The target is a cytochrome c domain-containing protein from Pseudomonadota.

Target sequence: MTKPFIPSFLLTALLSLSAMADEPFEIGKRLFTQGAKPPCATCHTLSDAGSSGQIGPNLDELAPTTDMVMSAVKGGVGVMPAYEETLSSDEIKALAHYVTTATDK

Starting minibinder sequence: EVEYDRVRIERDGDAIAVYAYDKDGNNVLFLQYNPVKEKGAATYIDENGEQQILSYKDPDQRAEFEKQYERAIDVYEAQ

Folding the sequences together gives this model.
């Protein structure tokens, strides 16, 4: 009697491929939660990040575009600090990619 | 209410960002709105000088959101 299903080897291979899928997303999430100073999670709610900060707008309810995130992060606005002096352009792009992707629902 | 002296608008697809400034150049409104997704949020300075946050999704806050949006658009169009 042969097993019709060989899930262990196929599942392992699929998991390995998934782990390499979106490096900018993982970089952006790390910056959002930890790397940015102050962390974005301290001021913003974003469900994917598990954050509940209420000093700034709820990002799930805003669903900002990539360019809007980049503009606000670079230059700041109101009480939101500017990060252009402490984050690189690539880091700001990764943050924007993360926020946009995580709130696109 | 805090007067809007100058308004700047940025667009990205269906989404807009609205920035209002007082006569001293302080940002007193930052509003983002997507009419297609029916989502938006605003941060504004009220008559007591305190920051307020509005969510378009919250029906109790929507009237105030729309009021600040219309005030800013009126100033923008008059510039």
């Amino acid at each position: 009697m042969t097993k019709p299903f060989i899930p262990s080897f196929l599942l392992t291979a699929l998991l390995s491929l998934s782990a390499m899928a979106d490096e900018p997303f993982e970089i952006g999430k790390r910056l959002f939660t930890q790397g940015a100073k102050p962390p974005c999670a301290t001021c913003h709610t974003l469900s994917d990040a598990g954050s509940s900060g209420q000093i700034g707008p709820n990002l799930d309810e805003l669903a900002p575009t990539t360019d809007m995130v980049m503009s606000a992060v670079k230059g700041g606005v109101g009480v939101m600090p500017a990060y252009e002096e402490t984050l690189s352009s690539d880091e700001i792009k990764a943050l924007a990619h993360y926020v946009t992707t995580a709130t696109d629902k | 209410e805090v007067e809007y002296d100058r308004v700047r608008i940025e667009r990205d697809g269906d989404a807009i960002a609205v920035y209002a400034y007082d006569k001293d150049g302080n940002n007193v409104l930052f509003l983002q709105y997507n009419p297609v997704k029916e989502k938006g949020a605003a941060t504004y300075i009220d008559e007591n000088g305190e920051q307020q946050i509005l969510s378009y999704k919250d029906p109790d806050q929507r009237a105030e959101f729309e009021k600040q949006y219309e005030r800013a658009i009126d100033v923008y169009e008059a510039q």

All structures and binding effects here are model predictions, and experiments might show something different.

## Step 1: position 39

What happens on changing binder lysine 39 to arginine, given that this strand 4 lysine hydrogen-bonds to the backbone of target Asp60 and rests against target Glu61?

The replacement is predicted to be neutral, so the starting design remains the template, the best design so far on which each step builds. Arg39 keeps both contacts and adds target Leu62, Ala63 and a hydrogen bond to the Thr103 backbone. Either long, positive side chain seems to suit this acidic patch.

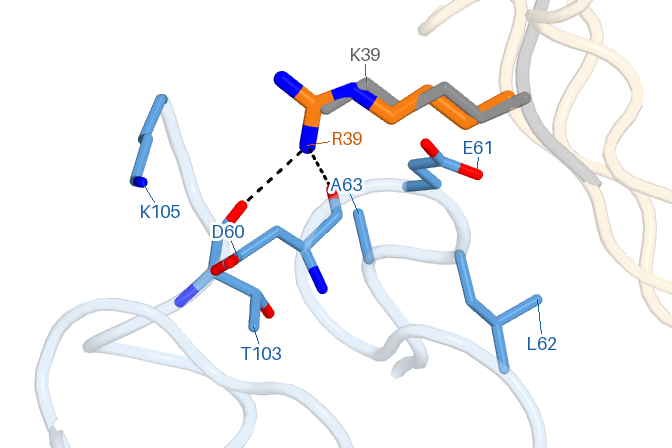
Binder lysine 39 (gray) to arginine (orange), with target residues including Asp60, Glu61 and Thr103 in blue. In every panel, a dashed line is a polar contact in that particular model; the text follows the consensus of the predictions, so the two can differ.

## Step 2: positions 32 and 53

How does the binder fare with glutamine 32 to tryptophan and isoleucine 53 to methionine? Gln32, on strand 3, lies against target Leu62 and Met68, while Ile53, on strand 5, meets target Gly56.

Predicted affinity decreases sharply, and the template stays. The variant cannot be placed reliably on the target. The bulky tryptophan may crowd its site, but either replacement could be responsible.

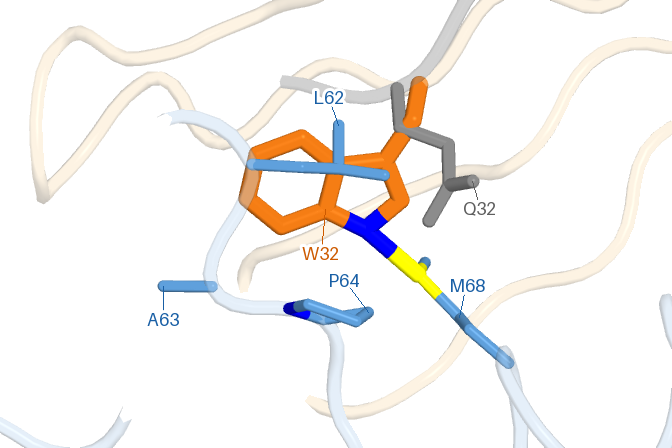
Binder glutamine 32 to tryptophan, beside target Leu62, Ala63, Pro64 and Met68.

## Step 3: positions 10 and 41

What about glutamate 10 to tryptophan with alanine 41 to glycine? Binder Glu10, on strand 1, only grazes target Met68 and Ser71, and binder Ala41, on strand 4, sits against target Pro57 and Leu62.

The pair is predicted to be highly beneficial, and both replacements enter the template. Trp10 lies across Asp67, Met68 and Ser71 of a target helix. Gly41 retains only a faint contact with target Leu62, and binder Lys39 now reaches target Ala63. The broad indole ring probably covers the methionine while removing a negative charge near Asp67, though this step cannot divide the credit.

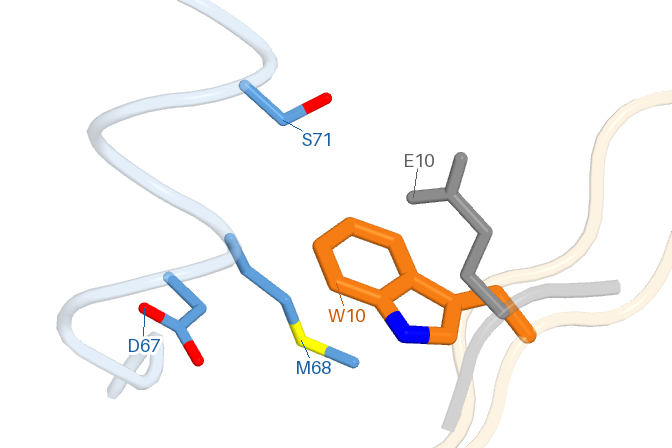
Binder glutamate 10 to tryptophan, beside target Asp67, Met68 and Ser71.

## Step 4: positions 10 and 53

What follows from tryptophan 10 to glutamate together with isoleucine 53 to phenylalanine? In the template, Trp10 covers target Asp67, Met68 and Ser71, and Ile53 touches target Ile55 and Gly56.

The variant is far inferior by the score and is set aside. No dependable binding arrangement emerges. Losing the indole may matter, as may bringing a rigid phenyl ring up to the target loop.

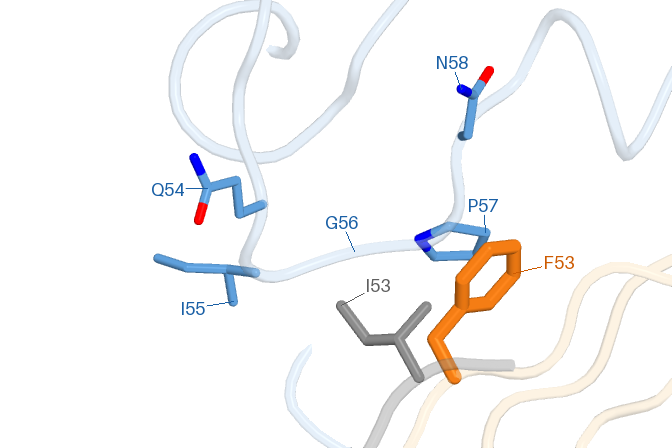
Binder isoleucine 53 to phenylalanine, near target Ile55, Gly56 and Pro57.

## Step 5: position 10

What does tryptophan 10 to glutamate do alone, at the binder's contact with target Asp67, Met68 and Ser71?

Predicted affinity decreases greatly, so the template keeps Trp10. Glu10 makes no lasting target contact, although binder Asn27 gains a hydrogen bond to the backbone of target Gly78. With Gly41 still present, this isolates the value of the tryptophan, which likely comes from burying surface that a charged glutamate leaves exposed.

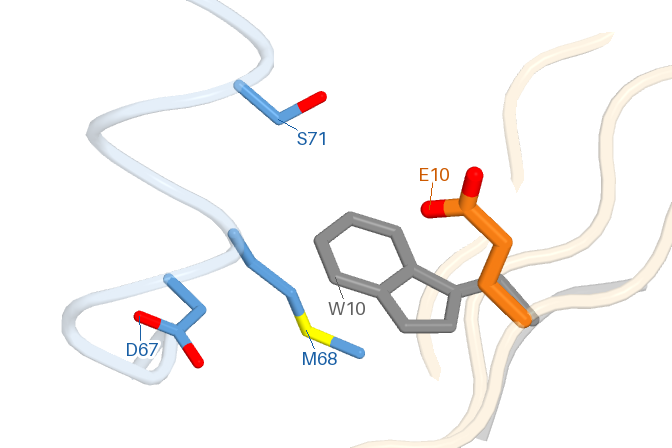
Binder tryptophan 10 to glutamate, with target Asp67, Met68 and Ser71.

## Step 6: position 39

Binder Lys39 hydrogen-bonds to the backbone of target Asp60 and leans on target Glu61 and Ala63. What is the effect of lysine 39 to asparagine?

It is predicted to be severely damaging, and lysine stays. The modelled complex is too uncertain to supply contacts. Since arginine is tolerated, the position probably needs length, positive charge or both, and asparagine offers neither.

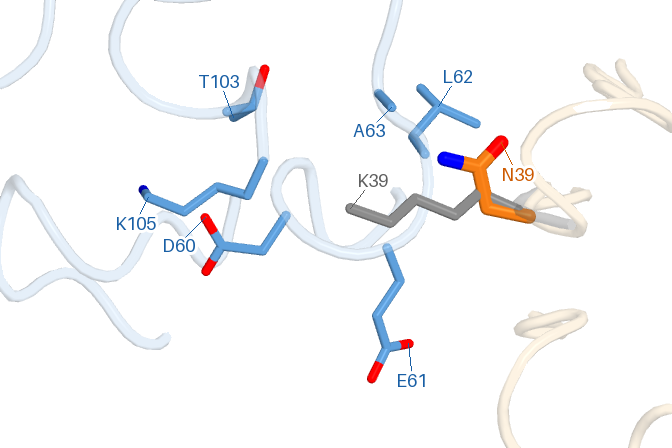
Binder lysine 39 to asparagine, overlaid on the template's pose near target Asp60, Glu61 and Ala63.

## Step 7: positions 15 and 16

How do alanine 15 to asparagine and isoleucine 16 to leucine work out together? On binder strand 2, Ala15 sits against target Met68, which Ile16 only brushes.

They are predicted to be strongly deleterious, and neither is kept. The binder finds no convincing placement. A larger, polar asparagine may be a poor neighbor for methionine, but its effect cannot be separated from that of the leucine.

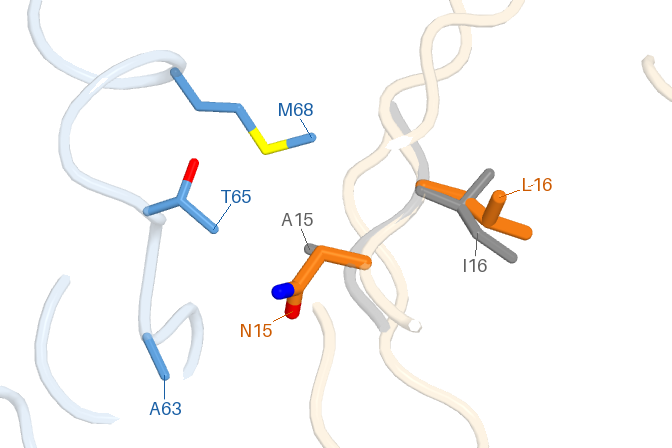
Binder alanine 15 to asparagine and isoleucine 16 to leucine, overlaid on the template's pose near target Ala63, Thr65 and Met68.

## Step 8: position 51

On binder strand 5, Gln51 hydrogen-bonds to the backbone of target Ile55 and touches target Val79. What comes of glutamine 51 to tyrosine?

Predicted affinity increases, and Tyr51 joins Trp10 and Gly41 in the template. Tyrosine makes the same hydrogen bond and also touches Val79, so new partners do not explain the gain. Its stiffer aromatic side chain may cover the nonpolar valine better while still offering a polar group.

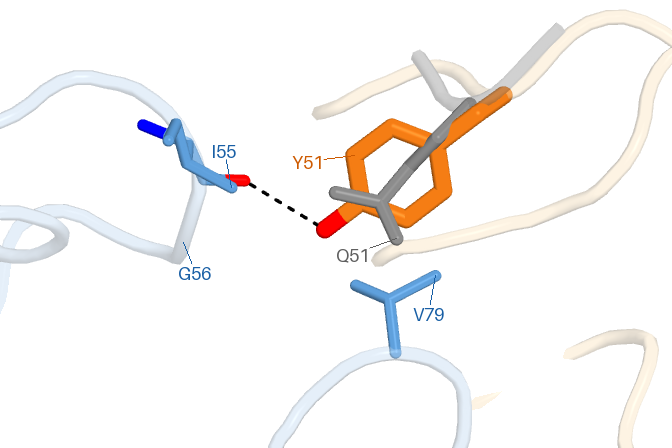
Binder glutamine 51 to tyrosine, beside target Ile55, Gly56 and Val79.

## Step 9: position 30

What results from phenylalanine 30 to alanine, where the ring on binder strand 3 rests on target Val77?

The variant is far inferior by the score, so Phe30 remains. Ala30 scarcely reaches the valine. A methyl group is presumably too small to stand in for the ring against this hydrophobic loop residue.

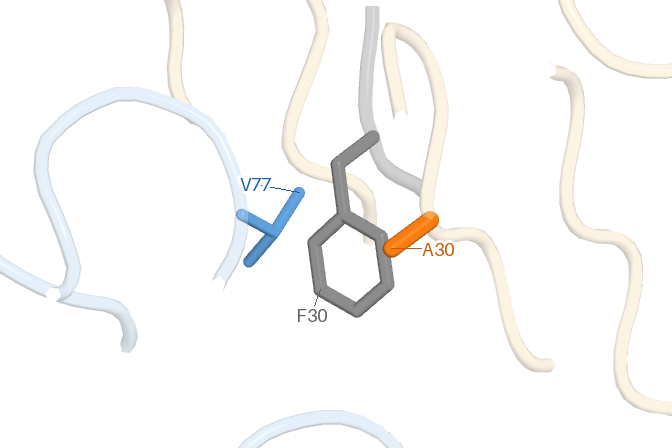
Binder phenylalanine 30 to alanine, beside target Val77.

## Step 10: position 16

Binder Ile16 makes only glancing contact with target Met68. How does isoleucine 16 to tyrosine compare?

It is predicted to be deleterious and is not adopted. Tyr16 still only skims the methionine, and binder Lys57 loses its contact with target Glu61. The local contacts do not explain the decline, though the larger ring might disturb the binder's own packing.

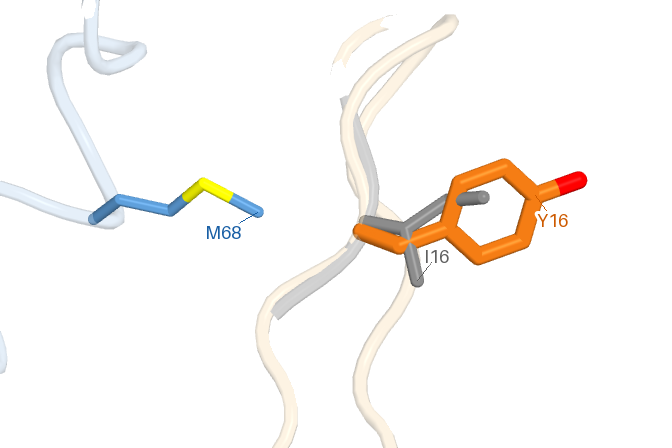
Binder isoleucine 16 to tyrosine, near target Met68.

## Step 11: positions 17 and 57

What if alanine 17 to isoleucine is combined with lysine 57 to leucine? Binder Ala17, on strand 2, touches target Met68, and Lys57, in a binder loop, touches target Glu61.

Predicted affinity decreases steeply, leaving the template unchanged. Both new residues keep those partners, but binder Trp10 loses its whole contact with the target helix. Binder Tyr19 and Phe30 now meet target Met68, and binder Gln32 hydrogen-bonds to the backbone of target Ala63. Added bulk at 17 may displace the helix from Trp10, and losing a positive charge beside Glu61 could also contribute.

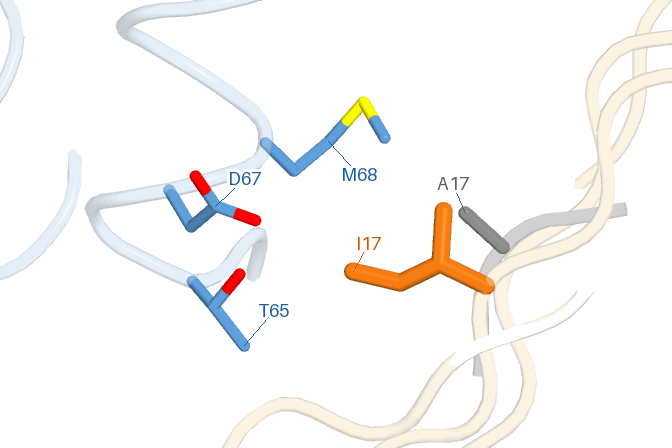
Binder alanine 17 to isoleucine, with target Thr65, Asp67 and Met68.

## Step 12: positions 30 and 55

Binder Phe30 contacts target Val77, and binder Ser55, on strand 5, hydrogen-bonds to target Glu61. What do phenylalanine 30 to isoleucine and serine 55 to isoleucine bring?

Together they are predicted to be very damaging, and both are dropped. There is no trustworthy complex to inspect. Isoleucine has neither the flat ring of phenylalanine nor the hydroxyl of serine, and either loss could account for the result.

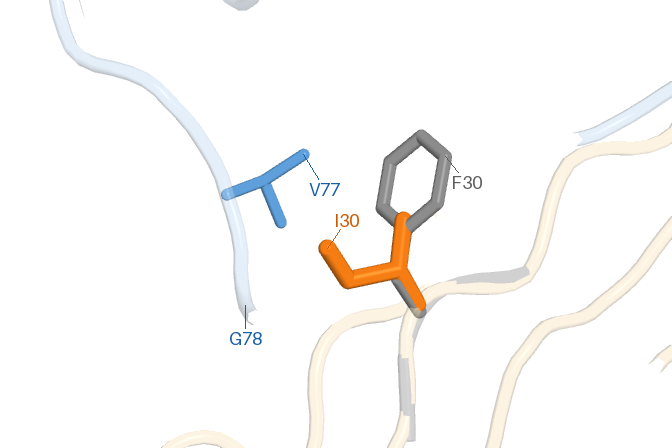
Binder phenylalanine 30 to isoleucine, overlaid on the template's pose beside target Val77 and Gly78.

## Step 13: position 15

How does the binder respond to alanine 15 to glutamine, at a position that sits against target Met68?

The variant is inferior by the score, and Ala15 stays. Gln15 touches target Thr65 and Met68 and hydrogen-bonds to the Leu62 backbone. However, binder Gln32, Lys39 and Ile53 lose contact with target Met68, Ala63 and Gly56, respectively. The longer side chain seems to make its own contacts at the expense of the fit elsewhere.

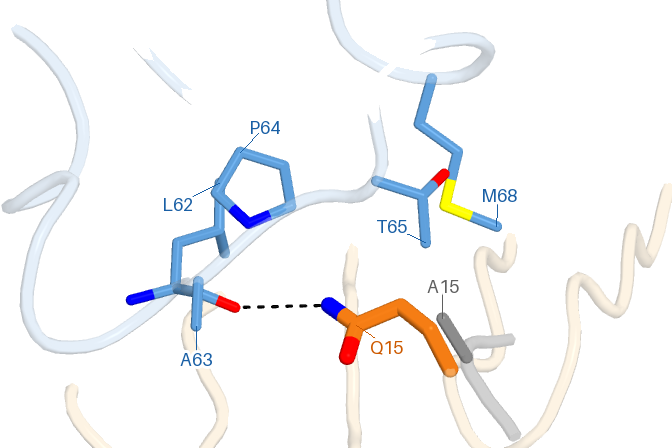
Binder alanine 15 to glutamine, near target Leu62, Thr65 and Met68.

## Step 14: position 10

With Tyr51 now in the template, what does tryptophan 10 to glutamate do? The binder's indole still lies on target Asp67, Met68 and Ser71.

Predicted affinity decreases, and Trp10 is retained. Glu10 makes only marginal contact with Met68 and Ser71. The loss is milder than in step 5, but again suggests that this helix favors a broad ring over an acid.

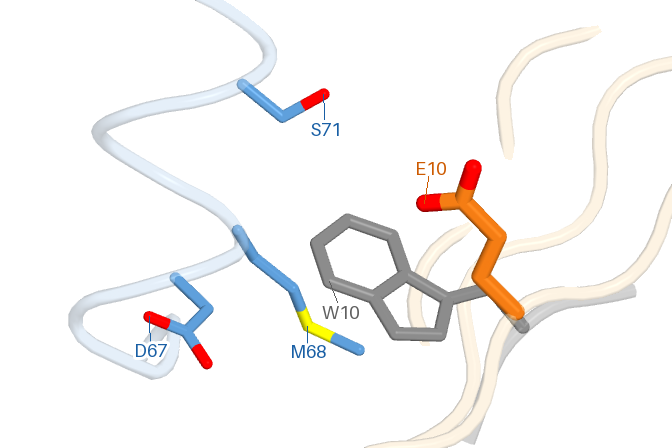
Binder tryptophan 10 to glutamate, next to target Asp67, Met68 and Ser71.

## Step 15: positions 15 and 43

What is the effect of alanine 15 to glycine plus threonine 43 to valine? Binder Ala15 meets target Met68, and binder Thr43, on strand 4, meets target Pro57.

The combination is predicted to be highly deleterious, and the template stands. How the variant would sit on the target is unclear. Glycine removes the contacting methyl and may loosen the strand, while valine removes a hydroxyl, so the blame cannot be assigned.

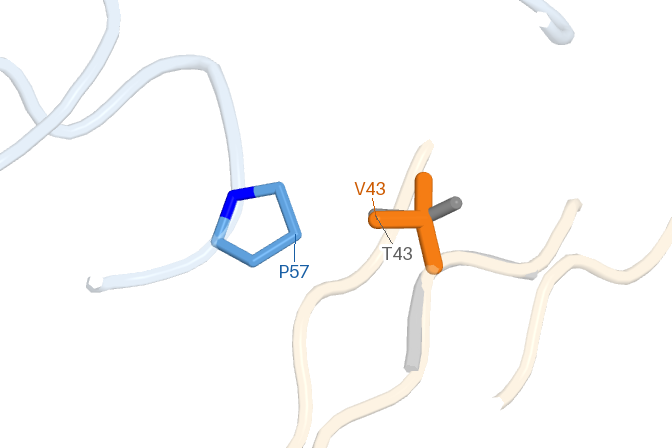
Binder threonine 43 to valine, overlaid on the template's pose beside target Pro57.

## Step 16: position 32

Binder Gln32 nestles against target Leu62 and Met68. What happens with glutamine 32 to lysine?

Predicted affinity decreases greatly, so glutamine stays. Lys32 hydrogen-bonds to the backbone of target Ala63, and the binder shifts. Its Tyr19 and Phe30 reach target Met68, and Tyr19 takes over from binder Asp12 in hydrogen-bonding to target Thr65. Binder Trp10 loses target Met68 and Ser71. A charge probably sits poorly against the two nonpolar residues, encouraging a less favorable arrangement.

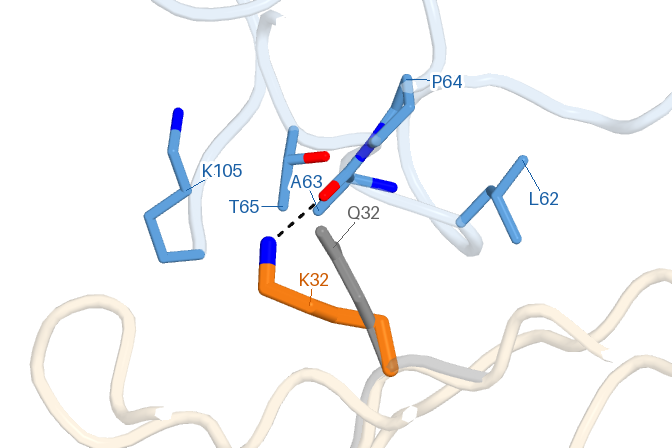
Binder glutamine 32 to lysine, with the old binder overlaid on the new pose near target Leu62, Ala63 and Thr65.

## Step 17: position 30

How does phenylalanine 30 to leucine fare at the binder's contact with target Val77?

It is predicted to be severely damaging, and Phe30 is kept. No reliable placement is found. Taken with the alanine result, this suggests that hydrophobicity alone is insufficient and that the ring's size or flat shape matters.

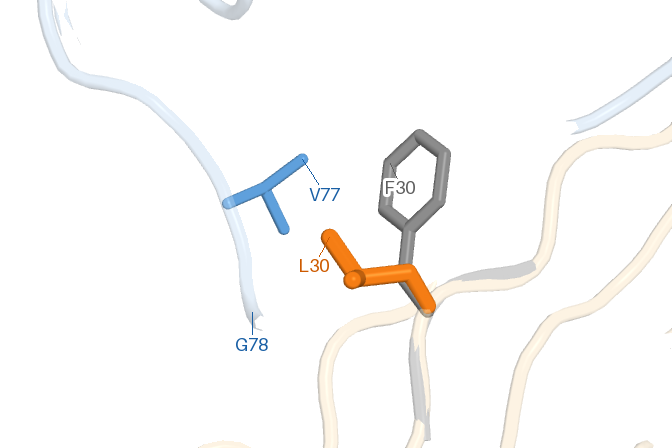
Binder phenylalanine 30 to leucine, overlaid on the template's pose near target Val77 and Gly78.

## The resulting design

Which design comes out best?

It is the template from step 8, carrying glutamate 10 to tryptophan, alanine 41 to glycine and glutamine 51 to tyrosine. It is far superior to the start by the score, and its interface is predicted with confidence.

Final sequence: EVEYDRVRIWRDGDAIAVYAYDKDGNNVLFLQYNPVKEKGGATYIDENGEYQILSYKDPDQRAEFEKQYERAIDVYEAQ

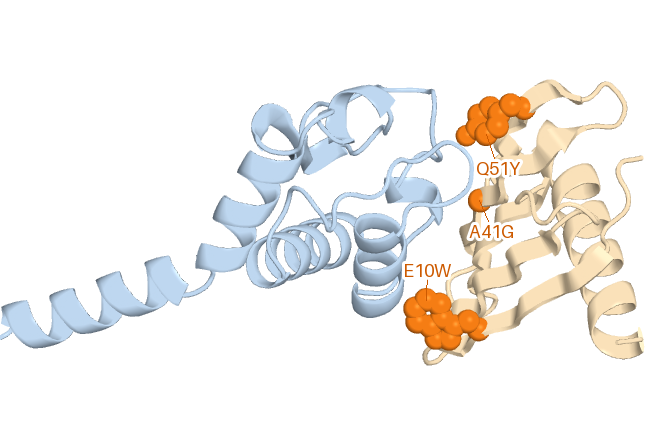
The whole final complex, with the target pale blue, the binder pale orange and side chains that differ from the start as orange spheres.

What does this target want from a binder?

The predictions favor aromatic side chains at three binder positions: tryptophan at 10 over the target helix around Met68, phenylalanine at 30 on target Val77, and tyrosine at 51 against target Val79 and the Ile55 backbone. They also favor a long, positive residue at 39 beside target Asp60 and Glu61, uncharged glutamine at 32 against target Leu62 and Met68, and a small alanine at 15.

The modelled interface also includes hydrogen bonds from binder Asp12 to target Thr65 and from binder Ser55 and the Gly40 backbone to target Glu61, plus a salt bridge from binder Lys37 to target Asp104. Their individual worth is untested, as is that of binder Ala17, Gly41, Thr43, Ile53 and Lys57, which change only in pairs.

In the binder, the predictions disfavor glutamate at 10, glutamine at 15, tyrosine at 16, smaller aliphatic residues at 30, lysine at 32 and asparagine at 39. They favor preserving the existing fit, especially that of Trp10, over new contacts gained at its expense.